# A minibinder against N-acetyl-alpha-D-glucosaminyl L-malate deacetylase 1

The target is N-acetyl-alpha-D-glucosaminyl L-malate deacetylase 1 from the TACK group.

Target sequence: MHSAEAEEIRSLIGLRPEEAFENCKTLLSIQPHPDDTDIAAGGTVARLSSRGCRIIYVTVTDGGAGTTDPSMSWDRLSDIRKREQQAAAQTLGVSELIWLDYRDSELRPTLELRNRLITLVRHYKPDVILTVDPWLPYEAHPDHVATGLVASEAFFFSNLTNINREDLEKGLEPHSPRYIAYYWTKNPNLYIDISDLIDVKKKAMAAHQSQFTQEVIELLVKYSQLLGKRAGYRYAEAFKILNQTALHINSFADTL

Starting binder, the first incumbent: MGRLVERLGNAELYEDDDYVYLYVRNDKGSVLTIIKKEDVERNRVPADPNARALFERYKAARR

The two are predicted to dock like this:
Amino acid sequence: MHSAEAEEIRSLIGLRPEEAFENCKTLLSIQPHPDDTDIAAGGTVARLSSRGCRIIYVTVTDGGAGTTDPSMSWDRLSDIRKREQQAAAQTLGVSELIWLDYRDSELRPTLELRNRLITLVRHYKPDVILTVDPWLPYEAHPDHVATGLVASEAFFFSNLTNINREDLEKGLEPHSPRYIAYYWTKNPNLYIDISDLIDVKKKAMAAHQSQFTQEVIELLVKYSQLLGKRAGYRYAEAFKILNQTALHINSFADTL
Amino acid sequence: MGRLVERLGNAELYEDDDYVYLYVRNDKGSVLTIIKKEDVERNRVPADPNARALFERYKAARR
Repeated sequence: MHSAEAEEIRSLIGLRPEEAFENCKTLLSIQPHPDDTDIAAGGTVARLSSRGCRIIYVTVTDGGAGTTDPSMSWDRLSDIRKREQQAAAQTLGVSELIWLDYRDSELRPTLELRNRLITLVRHYKPDVILTVDPWLPYEAHPDHVATGLVASEAFFFSNLTNINREDLEKGLEPHSPRYIAYYWTKNPNLYIDISDLIDVKKKAMAAHQSQFTQEVIELLVKYSQLLGKRAGYRYAEAFKILNQTALHINSFADTL
Repeated sequence: MGRLVERLGNAELYEDDDYVYLYVRNDKGSVLTIIKKEDVERNRVPADPNARALFERYKAARR
């Protein structure tokens, strides 16, 4: 890896990953399923919330596929998971929960979904969009790929006035978030120290009782510890931070 | 969000041509559920009792 080359390119395109969360007044998390943001970024969310950042979660799917219990119906599980997400949100200081209610496991990256996300971006005017990296290798879940792709397009296109012109007719304005932040990424360029927030993150994850045993929570804590080791922290969360310029015709994207 | 259809306590139901919007506000934050009209008859049980009542009345009015 050529760190001097990457730093030069970041300077040329105005990409400053270390600043992504420092001045964030509104964070819009676009997650495939309930719990995803809490697992990937619960410590970061809690820190931002404690600094007065308005945190909004958009959950694209209903989460109803996430069981092996044949006596648990789709809609009953979805209702349980919505209550669990609300409890986790209270722990982390999340301001608003938005459910788009697509069926879990069946998501495709459609123009209809992309355009709904653009409307939400123009309405909430986030400084940062947080989502799953859709380019993670060996990711089998179609909802992760679809969500990351449409969230990336919503980030990229929300300032373009001919895209979803109905928004402008209804009084919304074009908006350009400063950064998109990807979690579960192969090539992170930002590590957030969450060592002082690991217990808050564990409590948020534990609210998802239908999904996690204590054993699973401890495995997820070990993952945060492995990320921390890479950055010299006891526990960390990792992100790939990109701006609009970096998301188009960028041959250097992996190293930025 | 479309037009307001009905309010009950801390919950509000809105609609437009394509969607139903269930909005709930309480001391712990706000929750918005946006439901495609083609999916309204799916068996959903909103967690908030007022939202549940609004949604059931909305469905009944459409039968």

Every structure and outcome here is a computational prediction, with no assay behind it.

## The binder's loops

Round 1 tries N26D+R42L, which, according to the structural model, sharply decreases binding. The incumbent's N26 only grazes target Q86, but its R42 forms a salt bridge with target D62 while lying against the like-charged R103. Leucine cannot keep that bridge, a plausible cost, though the variant cannot be placed reliably enough to tell.

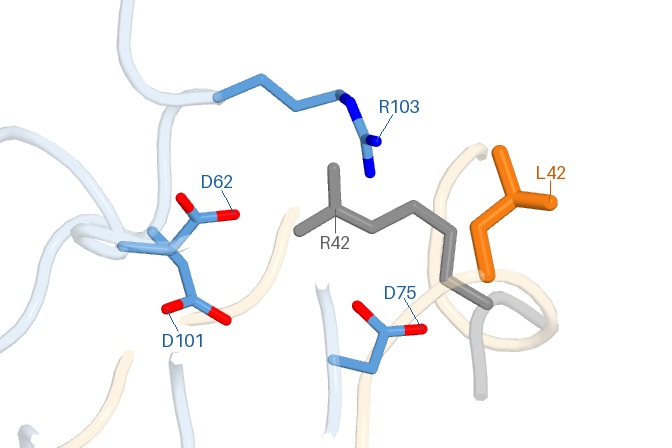
R42L laid onto the earlier pose, with the old side chain gray, the new one orange and target D62, D75, D101 and R103 blue. Here and below, any dashes link polar atoms that lie close in one sampled model; the discussion ignores those that don't recur across predictions.

With D39E+A47E, in round 2, the binder is predicted to grip about as well as before. Binder E39 just reaches target D101, where aspartate had no lasting contact. E47 rests on target R83 as alanine did, without forming a salt bridge. The incumbent stays.

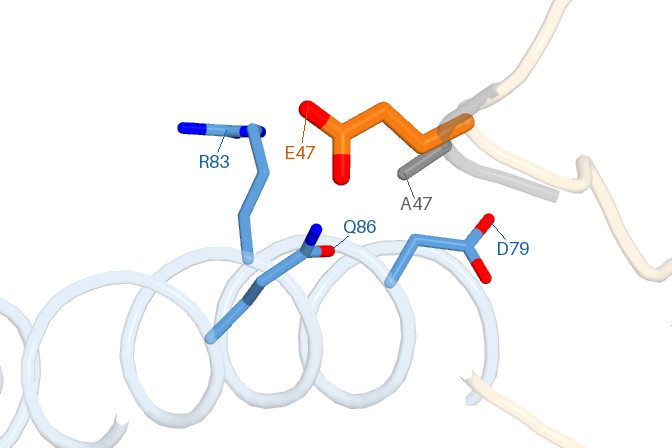
A47E beside target D79, R83 and Q86.

In round 3, grafting R44Q+A47M onto the incumbent greatly loosens its modelled grip. Binder R44 had paired with target D101, and A47 lay on R83. The variant docks differently, with M47 against target H123 and Q44 skimming R54, H123 and Y124. Losing the charge pair may have released the original pose.

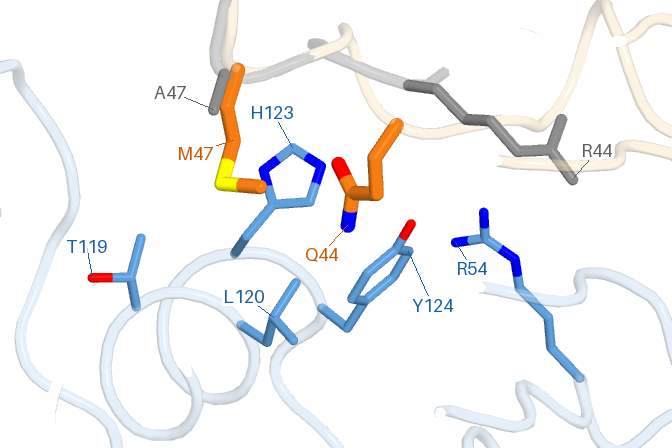
R44Q+A47M near target R54, H123 and Y124, with the old binder laid onto the new pose.

Round 4 brings V31I+A47D, and predicted binding decreases. Binder D47 gains a salt bridge with target R83, but the pose shifts: position 31, on the binder's fourth strand, moves from target L97 to Q86, and binder R44 loses D101. The new bridge apparently does not pay for the rearrangement.

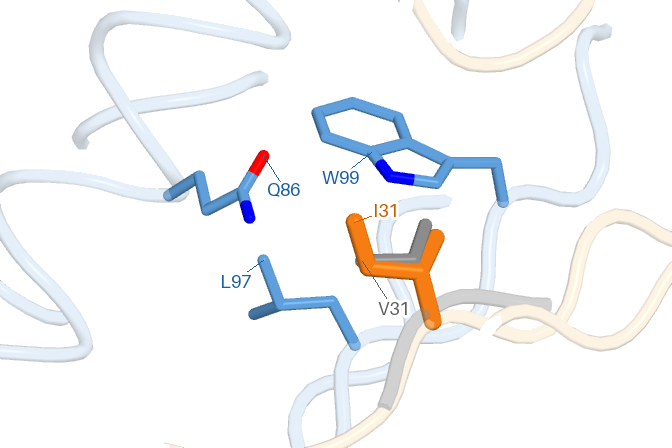
V31I among target Q86, L97 and W99.

## The fourth strand and its neighbors

With I34V+I35T, in round 5, the computed grip is much worse. The incumbent's fourth strand pairs backbone to backbone with the target's, I34 opposite W99. In the variant's altered pose, binder V34 bonds to target L97 instead, and position 35 moves from the fringe of D101 onto E96. The strands have slipped out of their original register, which probably explains the loss.

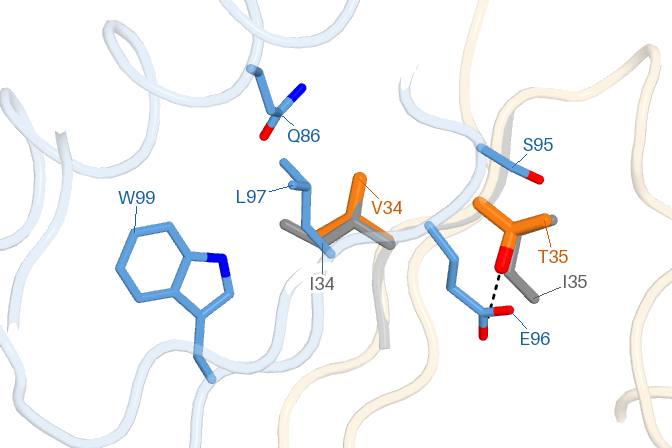
I34V+I35T along target E96, L97 and W99, with the old binder laid onto the new pose.

Adding N26S+K28F in round 6 leaves the predicted grip essentially unchanged. Binder position 26 gives up its faint contact with target Q86. Position 28 leaves target Q90 and, as phenylalanine, settles against T119, L120 and H123, with a backbone hydrogen bond to R116. This is a different pose with no clear advantage, so the incumbent stands.

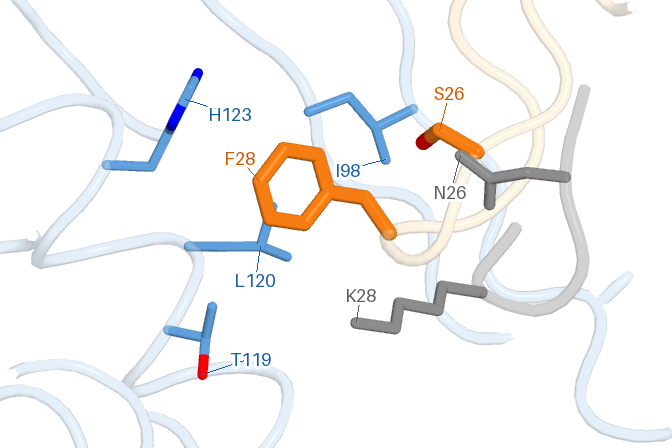
N26S+K28F with target I98, T119, L120 and H123, the old binder laid onto the new pose.

Round 7 tests G29T+A47Y, and the model predicts increased binding. Binder G29, just before the strand, hardly met target S95. Threonine lies against target E96 and L97, hydrogen-bonds to the V94 backbone and makes a backbone hydrogen bond to Q86. Binder Y47 covers helical target residues K82 and R83 and also bonds to Q86. Binder V31 picks up Q86 too, although R42 loses D62. Both larger side chains seem to fill unused space, so neither takes sole credit. This becomes the incumbent.

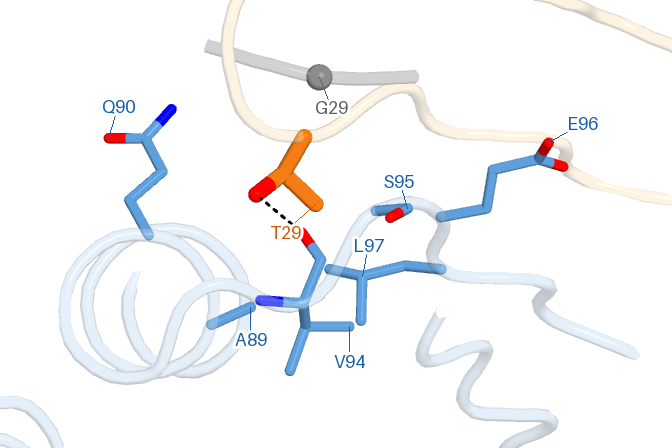
G29T beside target V94, S95, E96 and L97.

With V31M+L32A, in round 8, the binder is expected to hold less well. Its residue 31 trades target Q86 and L97 for W99. Binder A32 keeps the backbone bonds to L97 and W99 but loses leucine's contact with target I98, suggesting that strand pairing needs side-chain support.

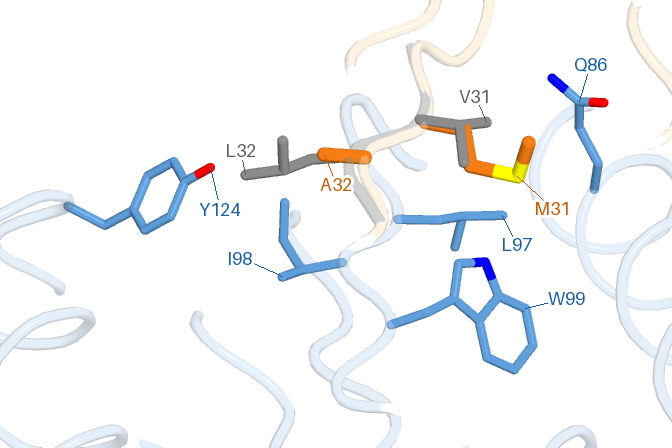
V31M+L32A with target Q86, L97, I98 and W99.

In round 9, K28Q+I34R greatly weakens the modelled grip. The incumbent's K28 rests on target Q90, and its I34 on I98 and L100. A charged arginine would suit that hydrophobic patch poorly, but no dependable pose emerges to check the idea.

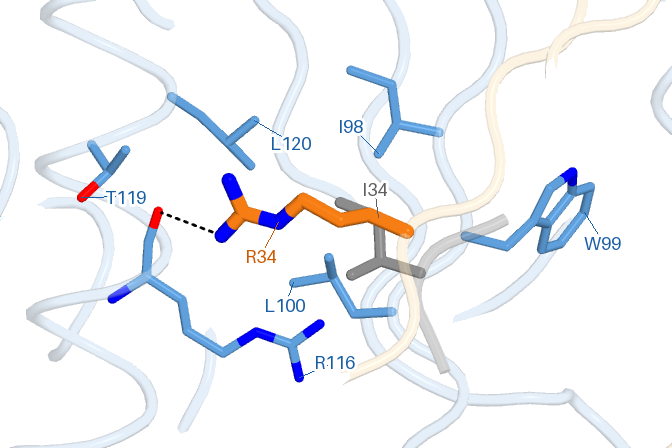
I34R near target I98, W99, L100 and R116.

Round 10 tries I34M+K36P, which decreases computed binding. Binder M34 keeps target L100 and the backbone bond to W99 but lets go of I98. Binder K36 lay along target Y102, whereas proline, a poor strand residue, only brushes L100 and R116. Elsewhere target Q86 swaps its contact with binder V31 for closer packing with Y47, and binder R42 regains D62, evidently without making up the loss.

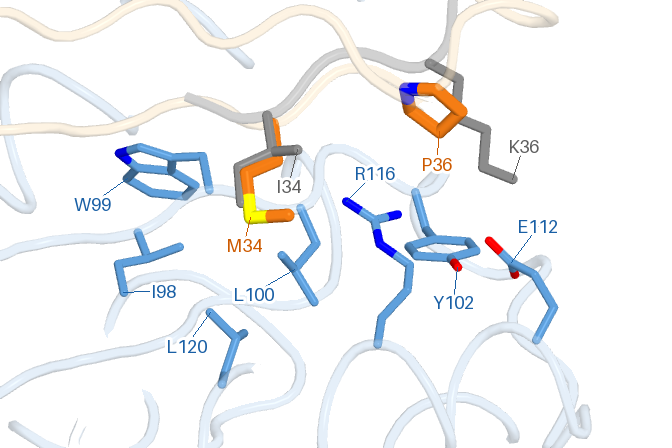
I34M+K36P with target I98, L100, Y102 and R116.

With Y19E+N43H, in round 11, the predicted hold is weaker. Y19, on the binder's third strand, hydrogen-bonds to target E112 and R116 and leans on the latter. Glutamate lacks the ring and could repel E112; it ends up bonded to target Q90 in another pose. Binder position 43 loses only a marginal contact with D101, making Y19E the likelier cause.

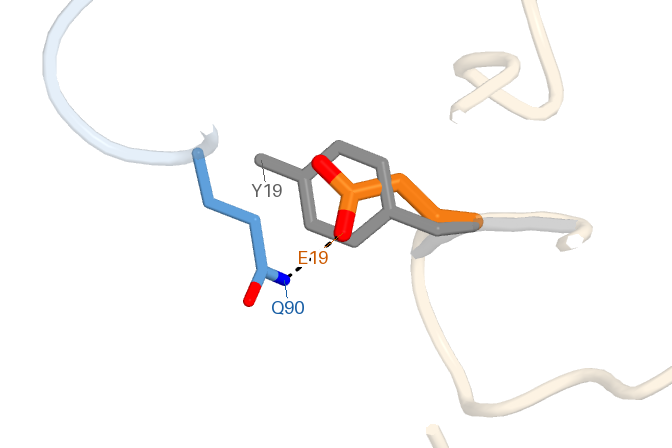
Y19E by target Q90, with the old binder laid onto the new pose.

Round 12 combines V31I+I34M and loosens the modelled grip. Binder I31 keeps valine's contacts with target Q86 and L97. M34 again loses target I98, though it adds a backbone bond to R116, and binder T29 and Y47 both lose their hydrogen bonds to Q86. Branched isoleucine may fit position 34 better than flexible methionine.

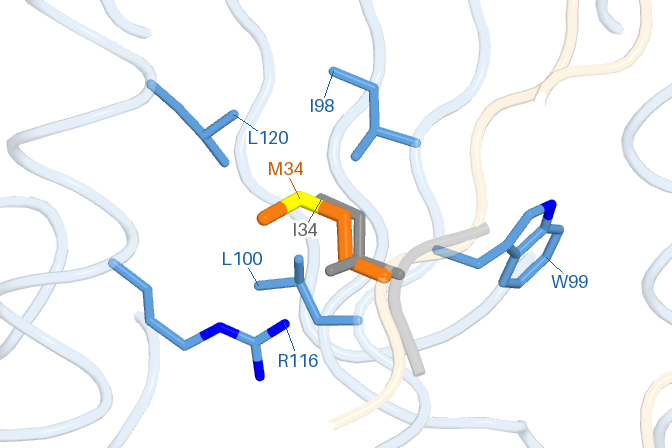
I34M with target I98, W99, L100 and R116.

## The strand pair and the charged helix face

Round 13 introduces T33L+Y47E, which, according to the model, increases binding. Binder L33 keeps threonine's contact with target W99 and extends to D101. E47 surrenders tyrosine's contacts with target K82 and Q86 but forms a salt bridge with R83. Binder V31 also leaves Q86, while R42 gains bridges to target D62 and D75. E47 brought no gain in round 2, so its value may depend on its surroundings, or L33 may supply the benefit. This is the new incumbent.

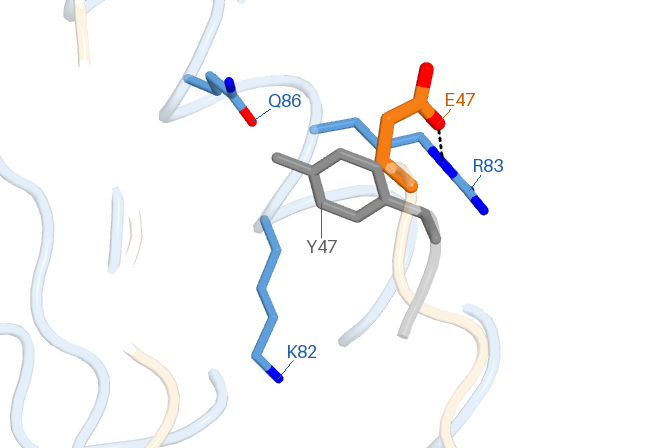
Y47E beside target K82, R83 and Q86.

With S30N+R44H, in round 14, the computed grip is worse. Binder N30 preserves the backbone bonds to target S95 and L97. H44, probably mostly uncharged, rests on target D79 instead of bridging to D101, and binder R42 loses D62 and D75. The loop's arginines seem to work together.

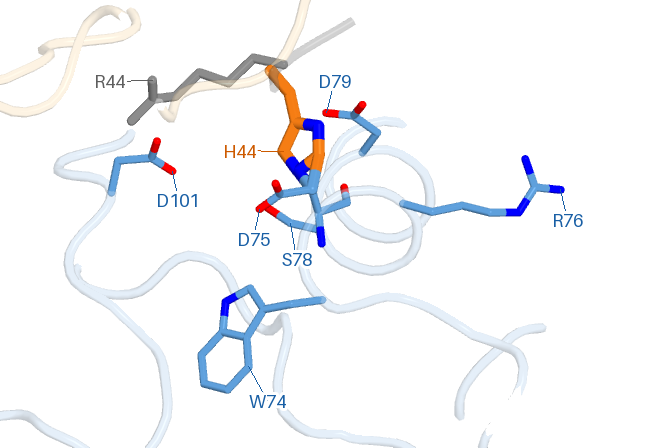
R44H near target D75, D79 and D101.

In round 15, grafting on L32F+E47R badly loosens the predicted grip. Binder F32 retains leucine's strand pairing and contact with target I98. R47, however, replaces the bridge to target R83 with a like-charge encounter, and binder R42 loses D75. Repulsion is the readier explanation, although the phenylalanine's bulk may contribute.

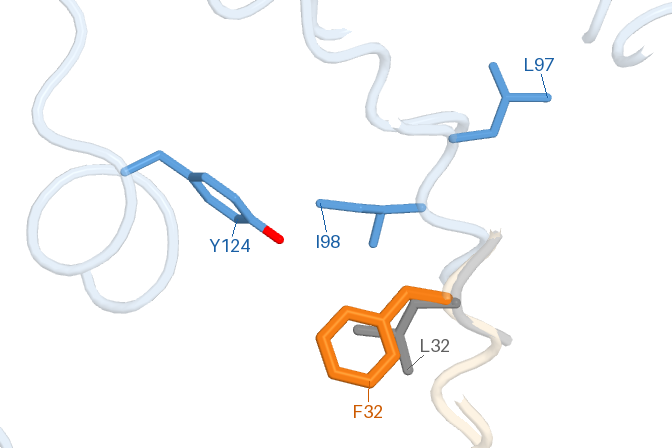
L32F against target L97, I98 and Y124.

Round 16 tests L32G+R42K, and modelled binding decreases. Binder G32 keeps its backbone bonds but has no side chain for target I98. Where R42 bridged target D62, D75 and D101, lysine finds no stable partner, perhaps because it lacks arginine's broad hydrogen-bonding head. Binder Y19 and V45 also lose hydrogen bonds to target R116 and D79, respectively, while new contacts from binder M1 and I34 do not appear to compensate.

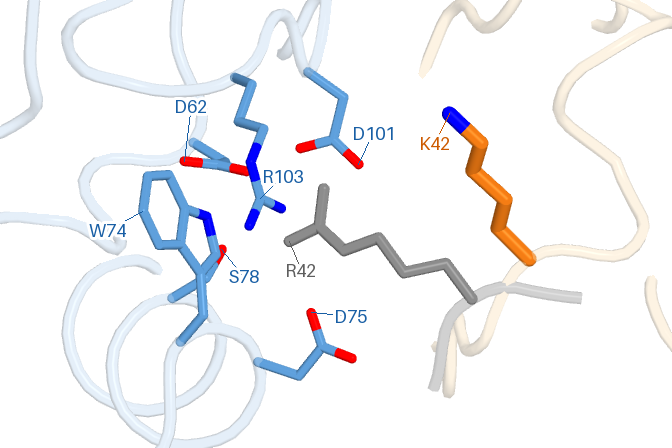
R42K among target D62, D75, D101 and R103.

With L32I+R44K, in round 17, the binder is predicted to grip far worse. Its I32 maintains the strand pairing and contact with target I98. K44 lies against target D75 and D79 without bridging to D101, and binder R42 again loses D62 and D75. Positive charge alone seems insufficient at 44, though isoleucine's share is untested.

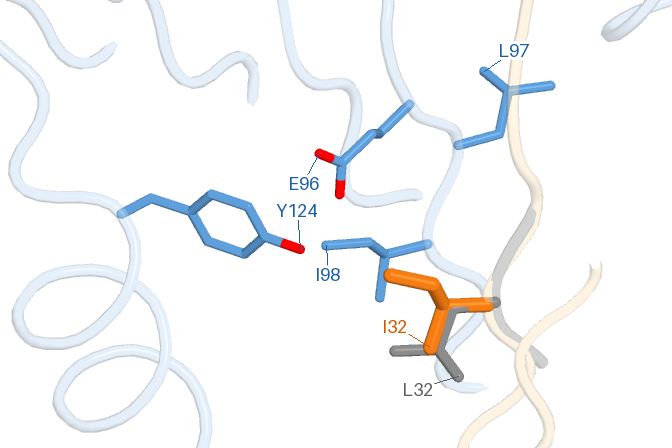
L32I with target E96, L97, I98 and Y124.

## The whole interface

The best design is the one from round 13, carrying G29T+T33L+A47E relative to the start. It is predicted to bind far better than the starting binder, with a confidently modelled interface.

Final sequence: MGRLVERLGNAELYEDDDYVYLYVRNDKTSVLLIIKKEDVERNRVPEDPNARALFERYKAARR

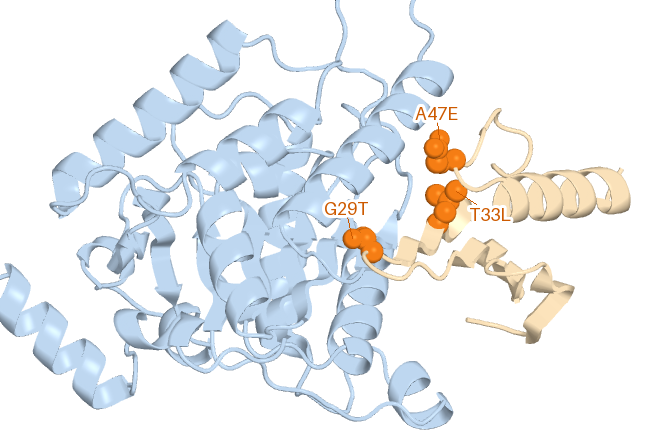
The final complex, target pale blue and binder pale orange, with side chains that differ from the start as orange spheres.

The predictions favor a binder that extends the target's sheet, with binder S30, L32 and I34 pairing backbones along target S95, L97 and W99. Mutations always came in pairs, so individual preferences are inferences. The strand appears to want leucine at 32 and isoleucine at 34 over target I98, with leucine at 33 on W99. At one end, a small polar threonine at 29 reaches the target's V94 backbone. At the other, binder K36 lies on target Y102, and Y19 engages E112 and R116.

In the following loop, the models favor arginines at 42 and 44, facing the acidic target residues D62, D75 and D101. Position 47 faces target R83, where glutamate or tyrosine features in the improved designs.

The predictions argue against replacing either arginine, even with lysine, and against arginine at 34 or 47. They also disfavor trimming the side chain at 32, enlarging V31, putting proline at 36, or swapping Y19 for an acid.